# Nanobody variants against DNA polymerase III subunit chi

The target is the chi subunit of DNA polymerase III, the bacterial replicative polymerase, from Gammaproteobacteria. The binder is a 116-residue nanobody, numbered sequentially along its chain rather than by an antibody scheme.

Target sequence: MTRVDFYQIESDEDPMLFTCRLIDKVYRKGHQIYIHTQNELDSSTLDDLLWTFRPERFIPHCRYTDKFEAPIKIGCHSEPEEHQDVLVNMANLVPDFFSRFERVAEIVPRSESSRDQARTNFRFYQERGYPLKYHKMPGQ

Starting nanobody: QLQLVESGGGLVQAGGSMRLSCAASGTSGIYAAGWHRQAPGKQRELVAKISGSGTYLDDSVKGRFTISRDNTKNTVYLQMNSLKVEDTAVYYCAATSDADPGEAYWGQGTQVTVSS

Folding the sequences together gives this model.
Amino acid sequence: MTRVDFYQIESDEDPMLFTCRLIDKVYRKGHQIYIHTQNELDSSTLDDLLWTFRPERFIPHCRYTDKFEAPIKIGCHSEPEEHQDVLVNMANLVPDFFSRFERVAEIVPRSESSRDQARTNFRFYQERGYPLKYHKMPGQ
Amino acid sequence: QLQLVESGGGLVQAGGSMRLSCAASGTSGIYAAGWHRQAPGKQRELVAKISGSGTYLDDSVKGRFTISRDNTKNTVYLQMNSLKVEDTAVYYCAATSDADPGEAYWGQGTQVTVSS
Repeated sequence: MTRVDFYQIESDEDPMLFTCRLIDKVYRKGHQIYIHTQNELDSSTLDDLLWTFRPERFIPHCRYTDKFEAPIKIGCHSEPEEHQDVLVNMANLVPDFFSRFERVAEIVPRSESSRDQARTNFRFYQERGYPLKYHKMPGQ
Repeated sequence: QLQLVESGGGLVQAGGSMRLSCAASGTSGIYAAGWHRQAPGKQRELVAKISGSGTYLDDSVKGRFTISRDNTKNTVYLQMNSLKVEDTAVYYCAATSDADPGEAYWGQGTQVTVSS
């Protein structure tokens, strides 16, 4: 059964950079990751940041439009075919395919609107009986 | 496994051009690759990366440098034009393989010296 973790960012850290650090940590534990972004601009921004935020490191990733697969895949407006391990949701709404994954990470930026949306998403999972945890993340 | 060998470095006058090559050997192809540089007394910095999703170029080299690859030769290139003295550094190639995308491999580095 899908387990859901909410990561509420308490600092002024850019949510994209926080997400990159989370992706790196999860990847190094041996997981495959699909990141669902709100739109193409966010997908492109995250793609660039995964290449740049730790310059000495290669974090193998691809876009959903790429002809090849990687253990880390970024997409929007599409459902992944082969990633079933970890879903990182950076979009406002819970994606329809979330239950195909073993784990879901909901990223909650600091803004009031993001936290309101997170409450709605938390209720969505809670009403359906999914195991939930909520983590308040101090600054890095 | 990948083994990476850079070539093409050397001495060049400011305003000149140079192409660095990074040849990979091993049982698999390059999955993603990039170029980094380290000037004396400075931290290594990212210059460019290439993947199936596109390319990235640092702002300091945009419009002057181009990254490309030739999968048939298993080689990545950094074309450097309009070189400046501040481009002087050791340039390192880094890549991940199709067989082991989780591991990054590094070349030995090649010196680029831009004289005024």

The site consists mostly of loops. Target W51 and T52 sit in a helix, followed by a loop carrying R54, P55, E56, R57, F58 and P60, then H61 in a strand. Helical Y27 and R28 and the loop from K67 to P71 complete the surface.

In the starting design, CDR1 meets target W51, P60 and the F68 loop, CDR2 covers target W51, T52 and F58, and CDR3 reaches target F58 and Y27. Framework residues rest against target T52, P55 and E56.

All structures and changes in affinity here come from computation, not experiment. Each design is made from, and compared with, the baseline, meaning the best design so far.

## 1. S53→E

With S53→E in CDR2, predicted affinity increases greatly. The serine has no consistent partner, whereas the glutamate lies against target F68. No salt bridge appears, so the benefit may come from the longer side chain reaching the ring. This design becomes the baseline.

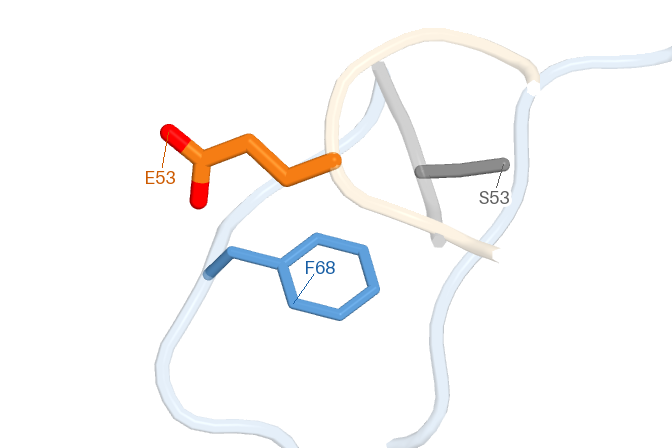
S53→E near target F68, with the old binder overlaid on the new pose, the old side chain in gray, the new in orange and the target in blue. These views use one predicted model apiece and draw its polar contacts as dashes; the text counts only contacts that most of the models share.

## 2. Y56→V/P101→W

Predicted affinity decreases sharply for Y56→V/P101→W. In the baseline, Y56 of CDR2 rests on target W51 and T52, and P101 of CDR3 on target R28 and R57. The variant cannot be placed reliably, so its contacts are unknown. Losing a ring at one position or adding bulk at the other could be responsible, and neither mutation is kept.

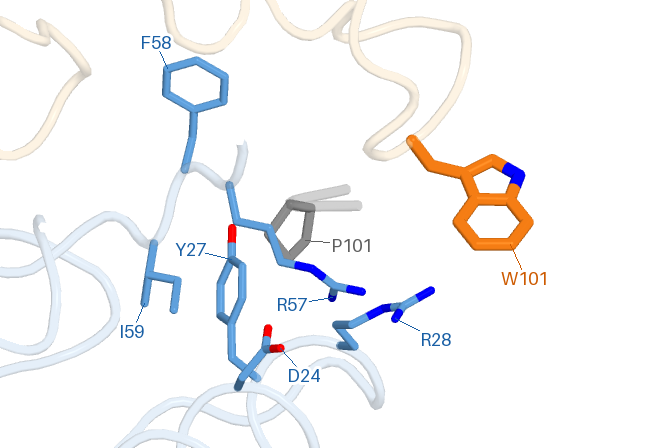
P101→W overlaid on the baseline pose, near target Y27, R28, R57 and F58.

## 3. T55→G

The CDR2 mutation T55→G brings a large decrease in predicted affinity and is dropped. The threonine only grazes target W51, and the glycine variant has no dependable pose. So slight a contact does not explain the loss, though glycine may make the loop too flexible.

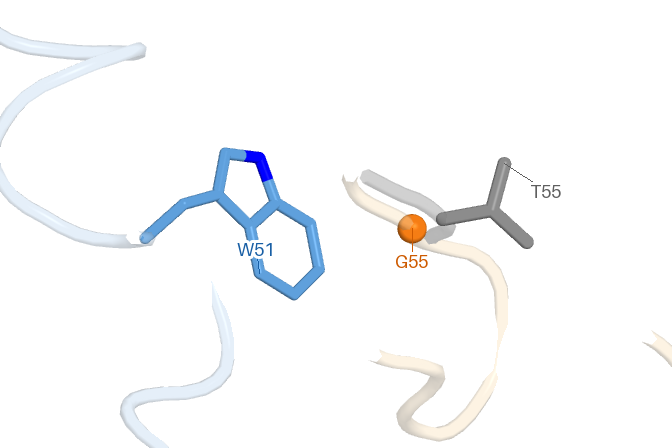
T55→G overlaid on the baseline pose, beside target W51.

## 4. Y31→L/G34→F

When CDR1 carries Y31→L/G34→F, predicted affinity decreases steeply, and the baseline stands. Beforehand, binder Y31 brushes target Y27 and P60, and binder G34 just reaches target F58. Afterwards, the binding orientation is uncertain. A phenylalanine may not fit so close to target F58, but the two mutations are not separated.

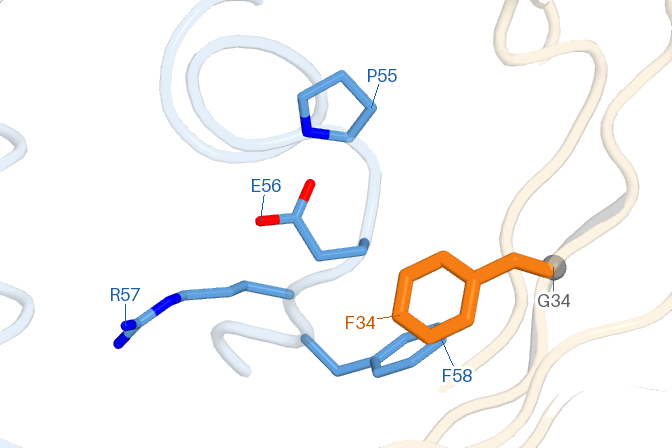
G34→F overlaid on the baseline pose, with target P55, E56, R57 and F58.

## 5. Y56→L

On its own, Y56→L in CDR2 decreases predicted affinity greatly and is discarded. The tyrosine lies against target W51 and T52, while the leucine variant yields no trustworthy complex. Together with the valine in design 2, this suggests that an aliphatic side chain cannot replace the flat ring here.

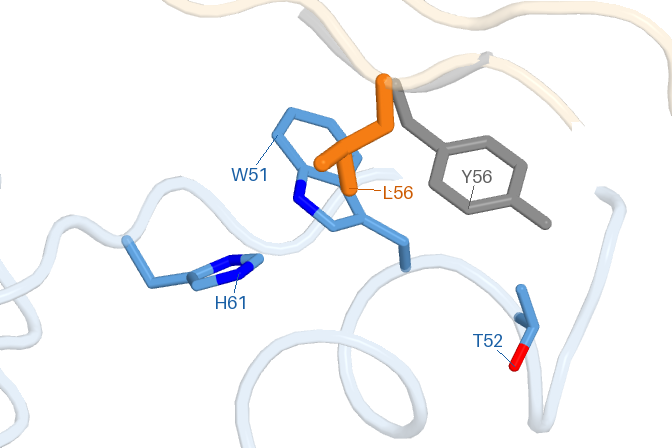
Y56→L overlaid on the baseline pose, with target W51, T52 and H61.

## 6. E53→T/G54→S

A large decrease in predicted affinity follows E53→T/G54→S in CDR2, so the baseline is retained. Binder T53 keeps only a trace of the glutamate's contact with target F68. Binder S54 does press on that ring, where the glycine merely skims target W51 and F68. The shorter reach at position 53 fits design 1, although losing the glycine could also strain the loop.

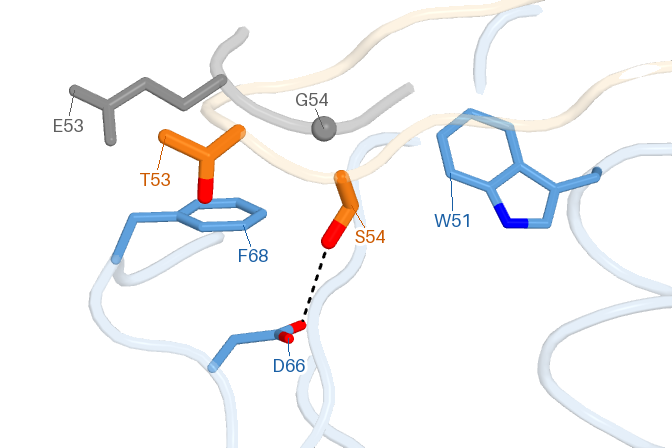
E53→T/G54→S with target W51, D66 and F68.

## 7. I50→V

Predicted affinity is essentially unchanged by I50→V in CDR2. Both side chains make only glancing contact with target F58, so the lost methyl group probably matters little to the interface. The baseline keeps isoleucine.

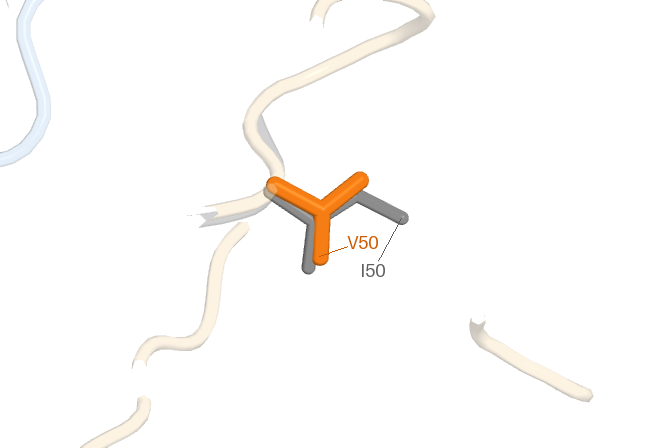
I50→V, with no target residue near enough to be drawn.

## 8. A32→M

A32→M in CDR1 sharply decreases predicted affinity and is not kept. The alanine sits on target F58, and the methionine spreads across target W51, F58, I59 and P60. Binder H36 also gains a hydrogen bond to the target P55 backbone, and binder A94 and A104 meet target F58.

However, binder K49 loses its hydrogen bond to the target R54 backbone and its contact with target P55. The larger residue may disturb a close fit, and added contacts need not mean a better design.

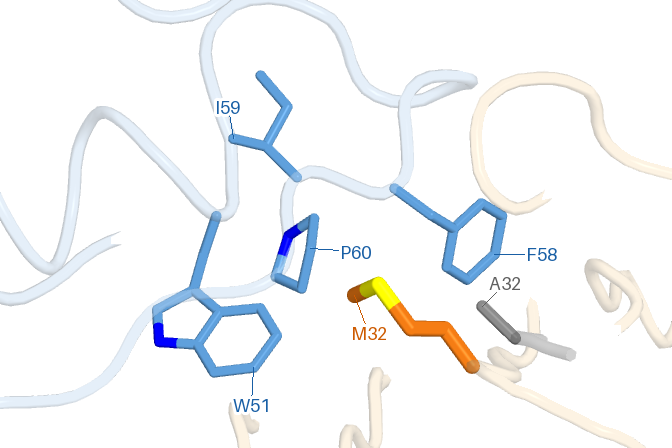
A32→M among target W51, F58, I59 and P60.

## 9. G102→V/A104→T

Predicted affinity increases with G102→V/A104→T in CDR3. Binder G102 hardly reaches target R57, but V102 lies against target Y27 and R28 and uses its backbone to hydrogen-bond to R28. Binder A104 only brushes target E56 and F58, whereas T104, which adds a hydroxyl, hydrogen-bonds to the E56 backbone.

Elsewhere, binder H36 bonds to the target P55 backbone, and binder A94 and W106 meet target F58 and E56 respectively, while binder K49 loses its bond to target R54. Either mutation or both may account for the gain, and both enter the baseline.

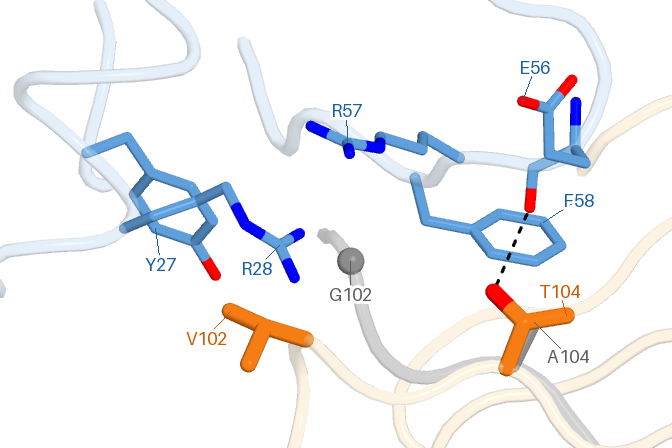
G102→V/A104→T with target Y27, R28, E56, R57 and F58, the old binder overlaid on the new pose.

## 10. A94→I/V102→E

The CDR3 pair A94→I/V102→E leaves predicted affinity about level and is not adopted. Binder I94 keeps the alanine's contact with target F58 and adds target E56. Binder E102 trades the valine's packing and backbone hydrogen bond for a salt bridge with target R28. Binder K49 regains its bond to target R54, and binder Y31 slips off target P60. These gains and losses may cancel.

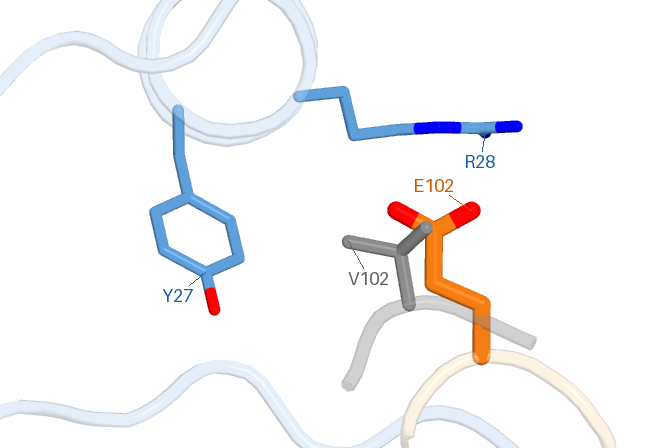
V102→E beside target Y27 and R28.

## 11. S51→Y

S51→Y in CDR2 increases predicted affinity and joins the baseline. The serine contacts only target W51, while the tyrosine spans target W51, P60, F68 and A70. A broad ring plausibly suits this aromatic, nonpolar patch by covering surface that serine cannot reach. Binder H36 also settles against target E56, and binder T104 against target F58.

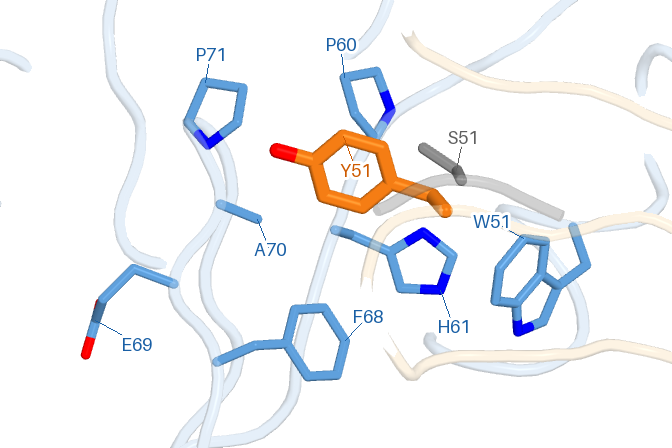
S51→Y with target W51, P60, F68, A70 and their neighbors.

## 12. A33→F/G52→S

With A33→F/G52→S, in CDR1 and CDR2, predicted affinity decreases greatly, and the pair is dropped. Both before and after, binder position 33 scarcely meets target F58, and binder position 52 scarcely meets target F68. The losses lie elsewhere: binder H36, V102 and T104 stop packing against target E56, Y27 and F58 respectively. This suggests an indirect effect on the nanobody's shape from one mutation or both.

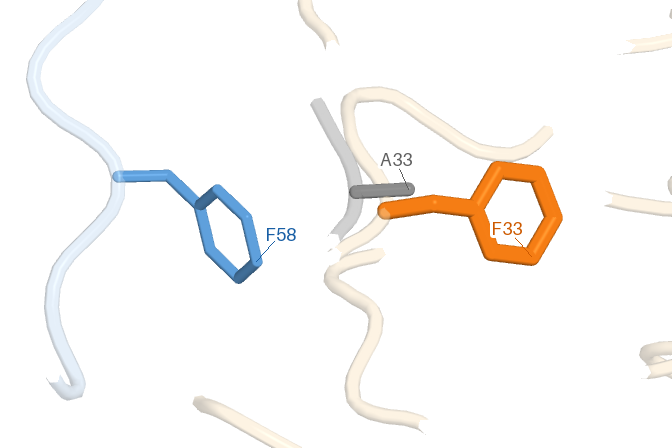
A33→F near target F58.

## 13. Y51→V

Predicted affinity decreases with Y51→V in CDR2, so the tyrosine stays. Valine retains target W51 and P60 and adds F58, but falls short of F68 and A70. Binder K49 recovers its bond to target R54, while binder H36, A94 and V102 lose packing contacts. As in design 11, the ring's reach appears to matter.

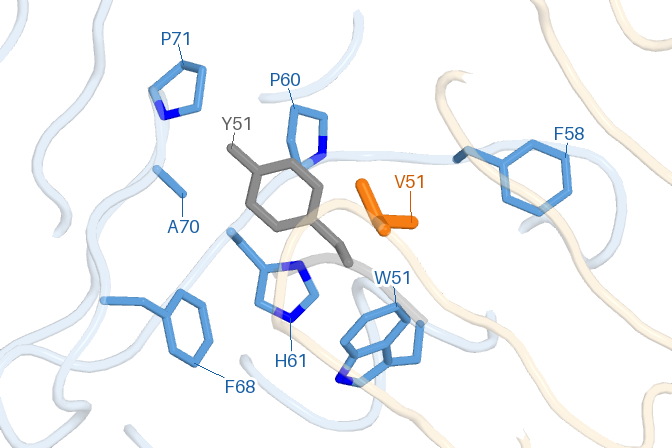
Y51→V with nearby target residues, including W51, F58, P60, F68 and A70.

## 14. G34→S/T104→S

G34→S/T104→S, in CDR1 and CDR3, produces a steep decrease in predicted affinity and is set aside. Binder S34 presses on target F58, which the glycine only grazes. Binder S104 loses the threonine's hydrogen bond to the target E56 backbone and most of its contact with F58.

Binder K49 and A94 also come off target F58, and binder H36 stops packing against target P55, although K49 bonds to target R54 again. Crowding at binder position 34 would agree with design 4, but the lost threonine could matter as much.

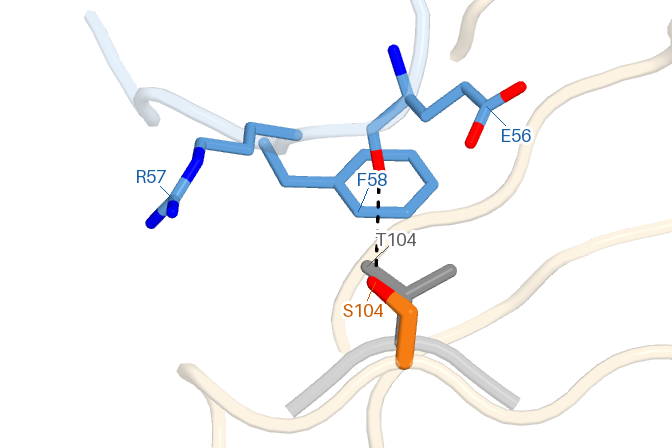
T104→S beside target E56, R57 and F58.

## 15. Y31→N/V102→D

For Y31→N/V102→D, in CDR1 and CDR3, predicted affinity holds roughly steady, and the baseline is unchanged. Binder N31 gives up the tyrosine's contact with target P60 and finds no stable replacement. Binder D102 swaps packing against target Y27 and R28 for a hydrogen bond to Y27, and binder H36 loses its packing with target P55 and E56. Both mutated positions seem tolerant, unless their effects offset each other.

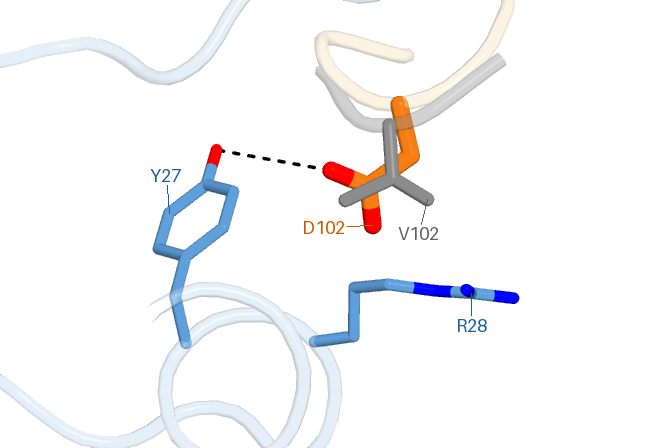
V102→D beside target Y27 and R28.

## What this target wants from a binder

The best of the series is design 11, which carries S51→Y/S53→E/G102→V/A104→T and has far higher predicted affinity than the start.

Final nanobody: QLQLVESGGGLVQAGGSMRLSCAASGTSGIYAAGWHRQAPGKQRELVAKIYGEGTYLDDSVKGRFTISRDNTKNTVYLQMNSLKVEDTAVYYCAATSDADPVETYWGQGTQVTVSS

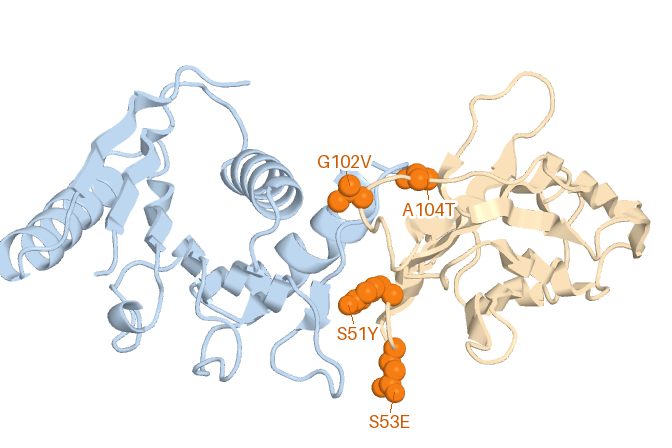
The whole final complex, with the target in pale blue, the binder in pale orange and the side chains that differ from the start as orange spheres.

The predictions favor aromatic CDR2 side chains around target W51. Binder Y51 extends from there to target P60, F68 and A70, and binder Y56 also covers target T52. Aliphatic replacements fare worse at both positions. At binder position 53, they favor glutamate, which is long enough to lie against target F68.

Around target F58, the favored design places the small binder residues A32, A94, T96 and T104, although isoleucine at 94 is tolerated in one pair. Binder K49 and T104 hydrogen-bond to the target backbone, and framework H36, L46 and W106 pack along target T52, P55 and E56. Binder position 102 appears more permissive, meeting target Y27 or R28 with either valine or an acidic side chain.

The predictions disfavor methionine at binder position 32 and glycine at 55. They also argue for caution in replacing binder A33, G34, G52 or G54, though those changes occur only in pairs. These four residues hardly touch the target, yet every design that alters one has much lower predicted affinity.